Editing an antibody against the streptococcal regulator Xre

The starting design was an antibody Fv set against a helical face and an adjoining loop of Xre, a helix-turn-helix transcriptional regulator from Streptococcus. All structures and binding outcomes described here were computed, and none was measured.

Target sequence: MFLLLFLSRLFHKSVDYLLGVDVANNIFTERLVELRKKNDLTQQELADKIGINRGAYSNWENGKREPSFSKLIELSKLLNTTPNYLLGISDA

Starting design: VH: QVQLVQSGSELKKPGASVRISCKASGYTFTDYIMNWVRQAPGQGLEWMGWINAGTGKPTYAQAFTGRFVFSLDTSVNTAYLQINSLEAGDTAVYYCARTDKQDDSVFAYWGQGTLVTVSS VL: QSALTQPPSASGSPGQSVTISCTGTSSDIRDDNLVSWYQQHPGSAPKLIIYEDSKRASGVPDRFSGSKSGNTASLTVSGLQAEDEADYYCSSGLRGGVDVFGGGTKLTVL

Computed backbone of the complex, before any changes:
Amino acid sequence: MFLLLFLSRLFHKSVDYLLGVDVANNIFTERLVELRKKNDLTQQELADKIGINRGAYSNWENGKREPSFSKLIELSKLLNTTPNYLLGISDA
Amino acid sequence: QVQLVQSGSELKKPGASVRISCKASGYTFTDYIMNWVRQAPGQGLEWMGWINAGTGKPTYAQAFTGRFVFSLDTSVNTAYLQINSLEAGDTAVYYCARTDKQDDSVFAYWGQGTLVTVSS
Amino acid sequence: QSALTQPPSASGSPGQSVTISCTGTSSDIRDDNLVSWYQQHPGSAPKLIIYEDSKRASGVPDRFSGSKSGNTASLTVSGLQAEDEADYYCSSGLRGGVDVFGGGTKLTVL
């Protein structure tokens, strides 16, 4: 969130524009589902571990909402990955 | 209490345009997603897409990526559906529906519906 | 809608139980997608009755119950009453920010 707000102000573009909302959503949601399943977790189990309602977690996988930076970091730790991988900034 | 009040029925000729309003009250309008749902006479519910009231960004279902335009006026907590180049097949009831607080795929609150009739 | 399949009709006598199915038929439907159910009486807007597969919306009688197994969600109406005669729709969120409704089931109380 803070990095995206900084870039938004620097380039005079909305956060949605900078992410290319549809493209960034597809990458994040695909990698989130992939890593959850790789770790043998149900949506309910991962939602419980991160301390949110399953419906709210489902929004992240479906691309309707994005996690906060705090929750993104927490997801990365739980799924043994990095925020950069989840956001599509890195390929590994 | 959450209320969604839609504009009244419309009778239009083919080729005209119509704009349906959905005025929201009882909640913070910009925190939620507004959906549009179509129901042709005697038919089922058809999801048309949604608009994020906080960002103004619409998403359209595949079948509705042309003549249908979602918009907002946040100063009056109102969502709009515009249908351009009306066809007879556009005759339907159009609903606005607000999502649940936590799950944006749960349509917890519905407007009363707006009948649009397209007849020559 | 091809993504969620419902029977076009169902019926039962007062006091009986009726179950309406909703089956995912698309590669975009995952077995862990959440399903909601809506009731619509003639001339009225739809009303949310079940969300998150099995949770009842506020004010919905406990004779309405939802369940899900694999790609199939079920709505069960027990103790069937005349006012339960309505159209019933399932819905689910899909990837890419897309939602879908089932084709609907007309429930008739005999």

Residues are numbered sequentially along each chain, not by an antibody scheme. In CDR-H3, heavy-chain Asp104 lay against target Asn59, Lys64 and Arg65, hydrogen bonding to the first two and forming a salt bridge with the third. Light-chain Asp32 and Asp99 paired with target Arg36 and Lys64 respectively, while light-chain Gly96 and Gly97 made backbone hydrogen bonds to target Asn62. Each variant was built from, and compared with, the best design so far, called the parent sequence.

The first variant changed heavy-chain lysine 101 to proline and light-chain leucine 34 to tyrosine. Lys101, in CDR-H3, had no steady target contact, while Leu34, in CDR-L1, rested on target Arg54. Predicted affinity was lower, and the parent sequence stayed. The complex could not be modelled confidently. Proline may have distorted the loop, or tyrosine crowded the interface.

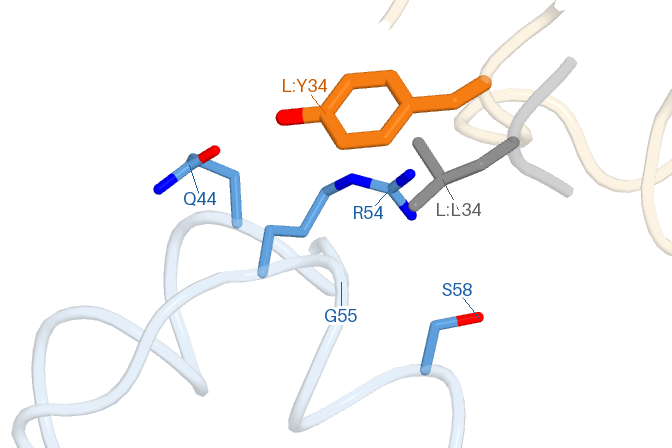
Light-chain leucine 34 to tyrosine near target Arg54 and Ser58, with the old side chain gray, the new one orange and target residues blue. Here and below, any dashes link polar atoms that lie close in one sampled model; the discussion ignores those that don't recur across predictions.

Heavy-chain isoleucine 33 to leucine was paired with heavy-chain glutamine 102 to glutamate. Ile33, in CDR-H1, lay against target Arg65; Gln102 touched target Asn53 and made a backbone hydrogen bond to Asn59. This variant was expected to be a stronger binder and became the parent sequence. Both new residues kept the old contacts, which left the gain unexplained and attributable to neither edit alone.

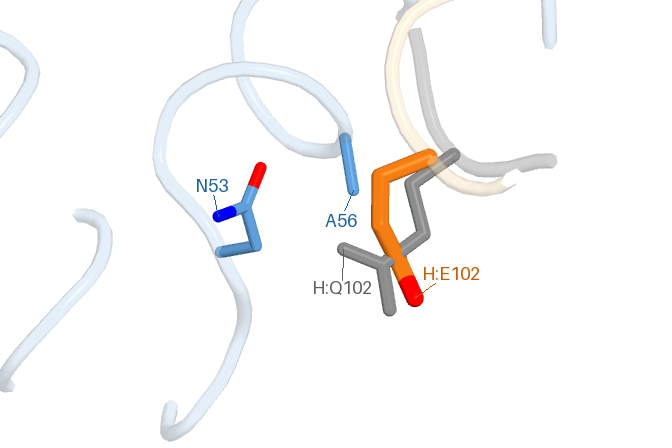
Heavy-chain glutamine 102 to glutamate, with target Asn53 and Ala56.

Light-chain glutamate 52 to aspartate shortened a CDR-L2 residue that now only grazed target Asn53 and Gly55. Predicted affinity was essentially unchanged, and the edit was not kept. Aspartate brushed target Arg54 instead, so one marginal contact had apparently replaced another.

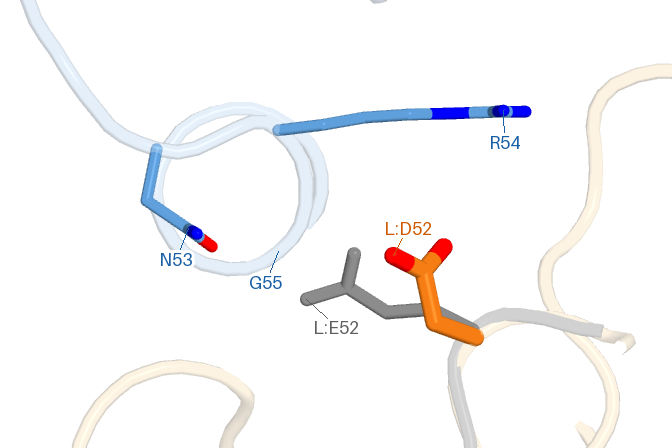
Light-chain glutamate 52 to aspartate, with target Asn53, Arg54 and Gly55.

Heavy-chain leucine 33 to aspartate put an acid where leucine had leaned on target Arg65. Predicted affinity decreased sharply, and the edit was dropped. No reliable pose emerged. Although an acid beside arginine looks attractive, this position probably needed a hydrophobic surface, which isoleucine and leucine both supplied.

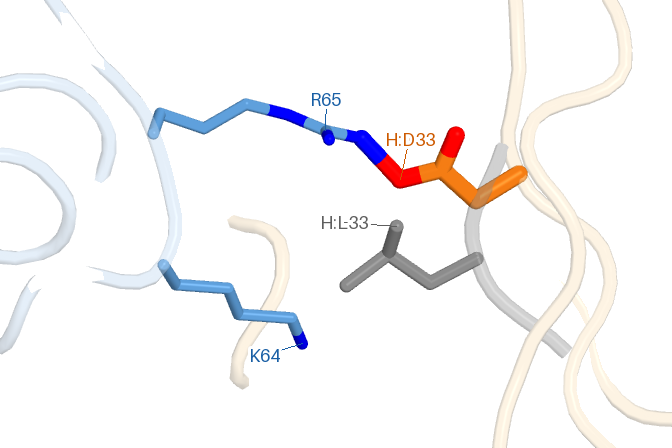
Heavy-chain leucine 33 to aspartate, with target Lys64 and Arg65.

Heavy-chain serine 105 to alanine removed the hydroxyl from a CDR-H3 residue that hydrogen bonded to target Lys64. The variant was expected to be a much weaker binder and was discarded. Its placement on the target was uncertain, but alanine's side chain cannot hydrogen bond, so the hydroxyl may have helped seat the loop.

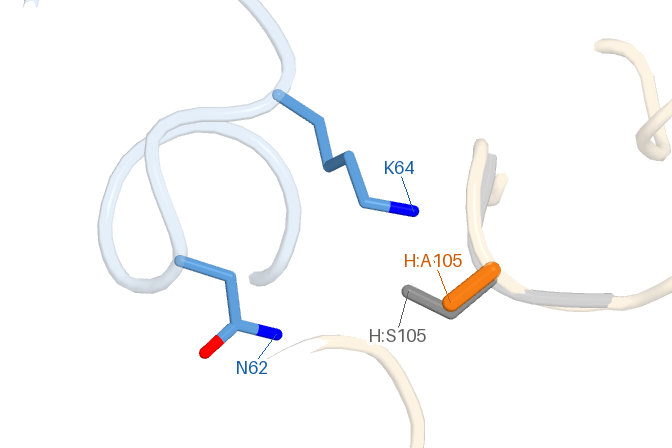
Heavy-chain serine 105 to alanine, laid onto the parent's pose, with target Asn62 and Lys64.

Light-chain aspartate 32 to alanine altered a CDR-L1 residue that paired with target Arg36, touched Gln43, made a backbone hydrogen bond to Arg54 and sat near the like-charged Glu61. Predicted affinity was lower, so aspartate stayed. Alanine contacted only target Gln43, and light-chain Lys68 came close to the positive target Arg54. Losing the salt bridge likely outweighed any relief from repulsion.

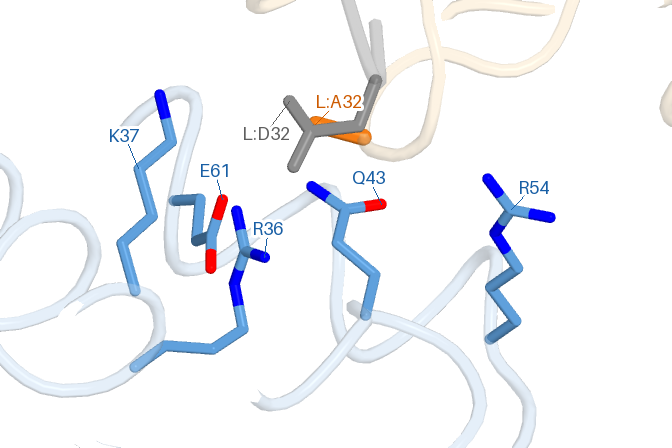
Light-chain aspartate 32 to alanine, with target Arg36, Gln43, Arg54 and Glu61.

Light-chain glycine 96 to leucine added a side chain in CDR-L3, where the backbone bonded to that of target Asn62. Predicted affinity decreased, and the edit was set aside. Leucine kept that bond and reached target Asn26, and other contacts appeared elsewhere. These did not explain the loss; perhaps the turn needed glycine's flexibility.

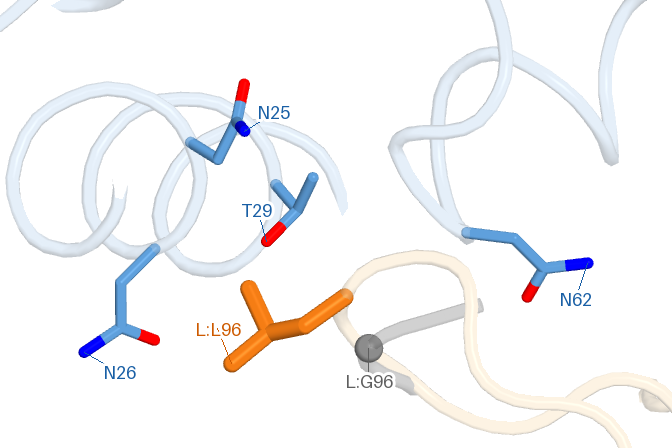
Light-chain glycine 96 to leucine, with target Asn26 and Asn62.

Heavy-chain serine 105 to asparagine came with light-chain glutamate 52 to aspartate. Serine had bonded to target Lys64, and glutamate had skimmed target Asn53 and Gly55. The pair was expected to make a weaker binder and was not kept. Asparagine still bonded to Lys64, but light-chain Asp32 lost its backbone bond to target Arg54. Since the aspartate edit alone had been neutral, asparagine was the likelier cause, perhaps through its greater size.

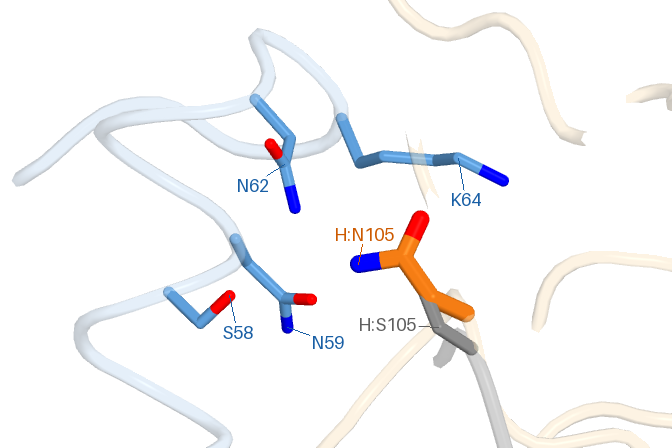
Heavy-chain serine 105 to asparagine, with target Asn59, Asn62 and Lys64.

Light-chain leucine 34 to arginine placed a positive charge where leucine had rested on target Arg54. Predicted affinity increased, making this the new parent sequence. Arginine lay against Arg54 despite their like charges, and heavy-chain Asp103 and light-chain Glu52 both gained salt bridges to that target residue. Heavy-chain Leu33 also reached target Lys64, though light-chain Asp32 lost its backbone bond to Arg54. Arginines can stack, and this one may have held Arg54 where the acids could reach it.

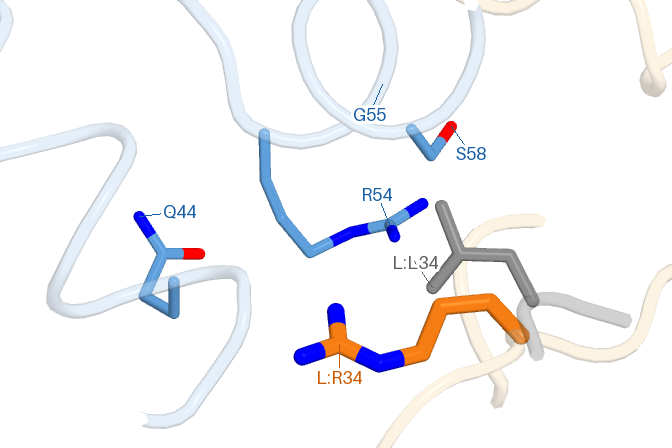
Light-chain leucine 34 to arginine, with target Arg54, Gly55 and Ser58.

Heavy-chain asparagine 52 to aspartate was combined with light-chain aspartate 32 to serine. Asn52, in CDR-H2, hardly reached target Arg65, whereas Asp32 now bridged to target Arg36 and Lys37 and touched Gln43. Predicted affinity was far lower, and both edits were dropped. The new aspartate stayed marginal and serine made only glancing contacts. Light-chain Asp31 picked up target Lys37, apparently too little compensation, though either edit could have contributed.

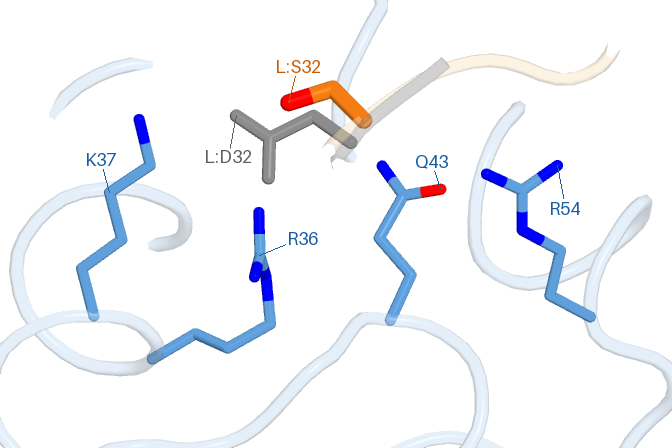
Light-chain aspartate 32 to serine, with target Arg36, Lys37, Gln43 and Arg54.

Another variant changed light-chain aspartate 32 to tyrosine and light-chain leucine 94 to threonine. Asp32 held its salt bridges to target Arg36 and Lys37, and Leu94, in CDR-L3, grazed target Asn62. Predicted affinity decreased, so the parent sequence stood. Tyrosine found no steady contact, threonine remained peripheral, and light-chain Gly96 lost its bond to Asn62. The missing negative charge was again a plausible cause.

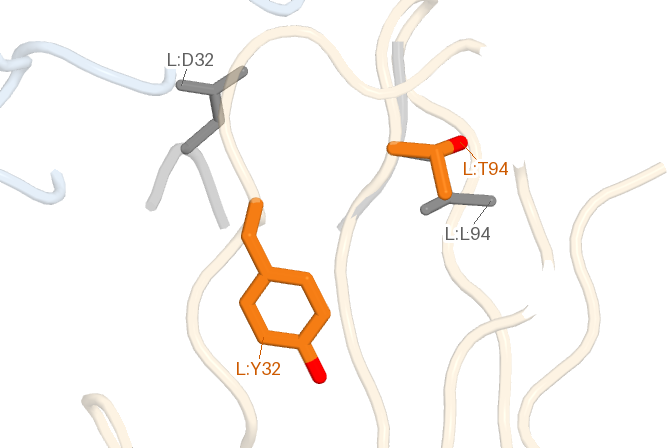
Light-chain aspartate 32 to tyrosine and leucine 94 to threonine, with the old binder laid onto the new pose and no target residue near enough to draw.

Heavy-chain proline 58 to leucine accompanied heavy-chain glutamate 102 to histidine. Pro58, in CDR-H2, had no lasting target contact; Glu102 touched target Asn53 and bonded through its backbone to Asn59. Predicted affinity was higher, and both edits entered the parent sequence. Histidine kept those contacts and leucine added none, but neighboring heavy-chain Lys57 gained a salt bridge to target Glu66 and a hydrogen bond to the Gly63 backbone. Light-chain Gly96 let go of target Asn62. Removing proline may have freed Lys57, although the edits were not tested separately.

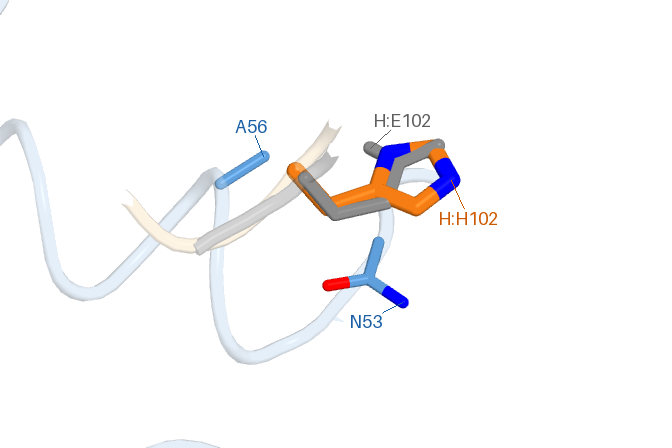
Heavy-chain glutamate 102 to histidine, with target Asn53 and Ala56.

Heavy-chain lysine 57 to threonine was tried with light-chain aspartate 99 to threonine. Lys57 engaged target Gly63 and Glu66, and Asp99, in CDR-L3, paired with target Lys64. The result was expected to be a weaker binder and was not carried forward. Thr57 lost steady contact, Thr99 only brushed Lys64, and heavy-chain Ser105 lost its bond there too. Short, neutral side chains probably could not stand in for the charged ones.

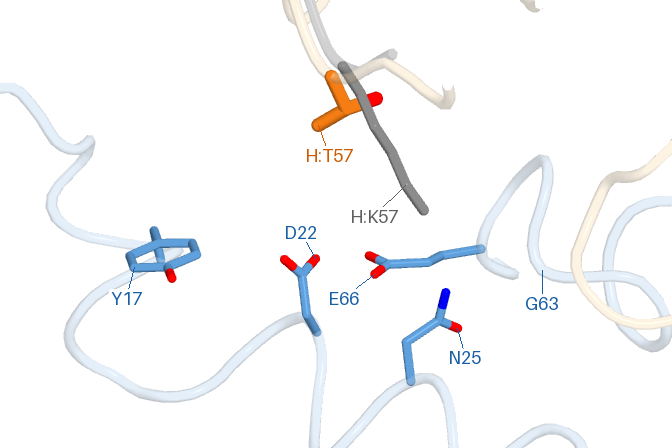
Heavy-chain lysine 57 to threonine, with target Gly63 and Glu66.

Heavy-chain threonine 55 to isoleucine and heavy-chain serine 105 to glycine were made together. Thr55, in CDR-H2, had no regular target partner, while Ser105 bonded to target Lys64. Predicted affinity was lower, and neither edit was kept. Isoleucine found no partner either, glycine scarcely reached Lys64, and light-chain Glu52 no longer packed against target Arg54. This fitted a role for the serine hydroxyl without isolating it.

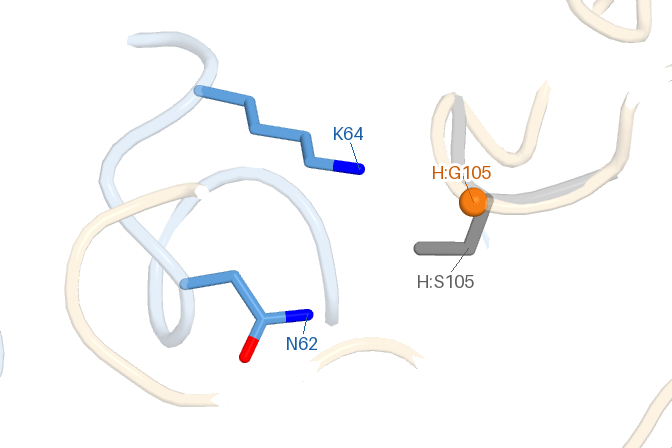
Heavy-chain serine 105 to glycine, with target Asn62 and Lys64.

Light-chain arginine 34 to threonine was joined by light-chain glycine 97 to valine. Arg34 lay against target Arg54, and Gly97 shared a backbone bond with target Asn62. Predicted affinity decreased steeply, and the variant was discarded. Both contacts survived, valine also touched target Gly63 and Lys64, and light-chain Asp53 paired with Arg54. However, heavy-chain Leu33 and Lys57 lost their hold on the target loop, and light-chain Lys68 approached Arg54. Valine may have displaced the loop, though losing arginine could also have mattered.

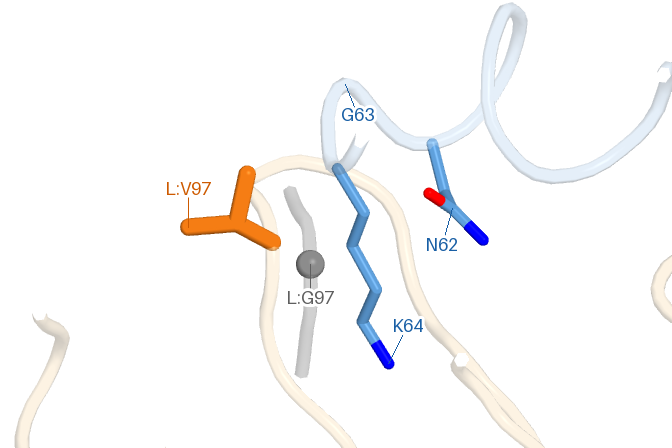
Light-chain glycine 97 to valine, with target Asn62, Gly63 and Lys64.

Light-chain arginine 34 to aspartate reversed the charge beside target Arg54. This variant was expected to be a weaker binder, so arginine remained. Aspartate did form a salt bridge with Arg54, and contacts appeared at target Asn62 and Glu30, but heavy-chain Asp103 and light-chain Glu52 lost their bridges to Arg54. The new acid seemed to compete with existing partners.

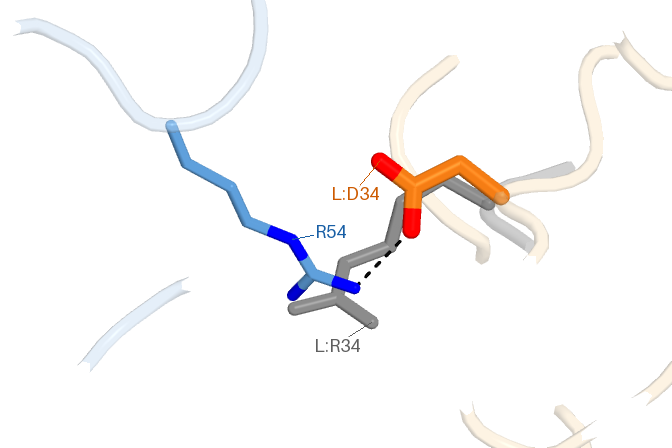
Light-chain arginine 34 to aspartate, with target Arg54.

Heavy-chain glycine 54 to tryptophan was paired with light-chain aspartate 32 to asparagine. Gly54, in CDR-H2, made no steady contact; Asp32 bridged to target Arg36 and Lys37 near Glu61. Predicted affinity decreased, and the parent sequence was retained. Tryptophan gained no stable contact, asparagine only touched target Gln43, and heavy-chain Lys57 lost its bridge to target Glu66. Aspartate's shape without its charge seemed insufficient, although tryptophan may also have disturbed its own loop.

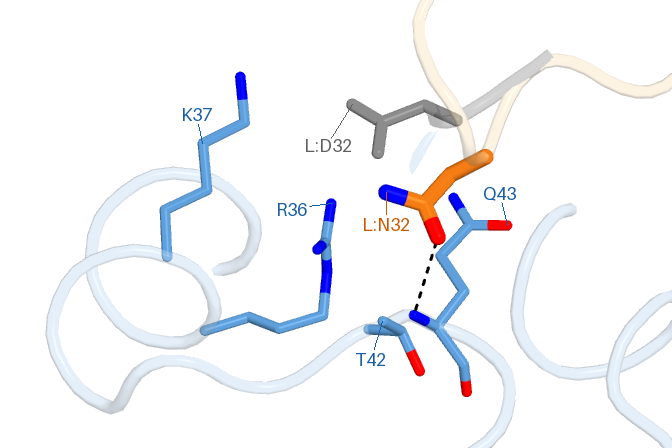
Light-chain aspartate 32 to asparagine, with target Arg36, Lys37 and Gln43.

Heavy-chain tyrosine 32 to glutamate came with heavy-chain lysine 57 to aspartate. Tyr32, in CDR-H1, skimmed target Arg65, and Lys57 held target Gly63 and Glu66. Predicted affinity was lower, and the edits were dropped. Glutamate gained a salt bridge to Arg65, but Asp57 had no steady contact and light-chain Asp32 lost target Lys37. A short acid was presumably a poor match for the negative Glu66.

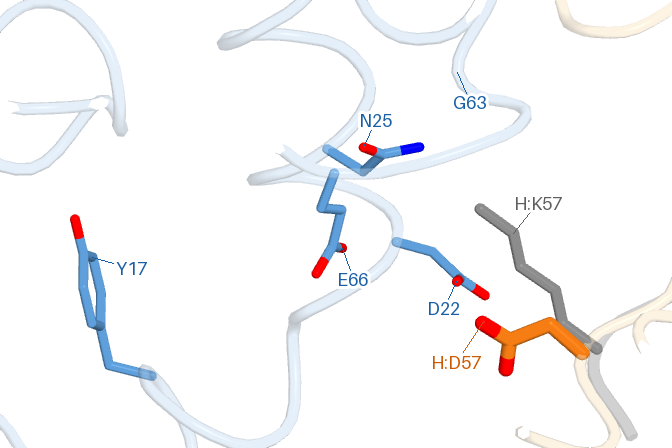
Heavy-chain lysine 57 to aspartate, with target Asp22, Gly63 and Glu66.

The best design carried heavy-chain isoleucine 33 to leucine, proline 58 to leucine and glutamine 102 to histidine (by way of glutamate), plus light-chain leucine 34 to arginine. Its interface was confidently modelled, and its predicted affinity was far higher than the starting design's.

Final design: VH: QVQLVQSGSELKKPGASVRISCKASGYTFTDYLMNWVRQAPGQGLEWMGWINAGTGKLTYAQAFTGRFVFSLDTSVNTAYLQINSLEAGDTAVYYCARTDKHDDSVFAYWGQGTLVTVSS VL: QSALTQPPSASGSPGQSVTISCTGTSSDIRDDNRVSWYQQHPGSAPKLIIYEDSKRASGVPDRFSGSKSGNTASLTVSGLQAEDEADYYCSSGLRGGVDVFGGGTKLTVL

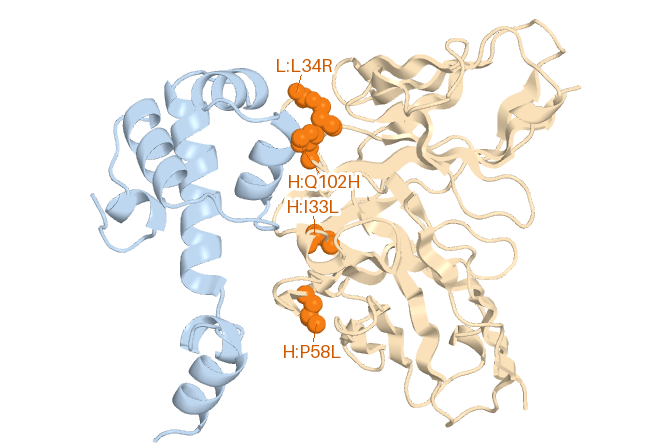
The final complex, with the target pale blue, the binder pale orange and side chains that differ from the start as orange spheres.

Overall, the predictions favored acids facing the target's basic residues: light-chain Asp32 at Arg36 and Lys37, heavy-chain Asp103 and light-chain Glu52 at Arg54, light-chain Asp99 at Lys64, and heavy-chain Asp104, which was never edited, at Arg65. They also favored a hydrophobic side chain at heavy-chain 33, serine's small hydroxyl at heavy-chain 105, a long positive side chain at heavy-chain 57 for target Glu66, and arginine at light-chain 34 against target Arg54. Heavy-chain 102 kept its contacts with varied side chains.

The predictions argued against neutralizing light-chain Asp32, adding bulk at light-chain Gly96 and possibly Gly97, and introducing an acid merely because a target arginine lay nearby. They favored salt bridges that left the neighboring contacts intact.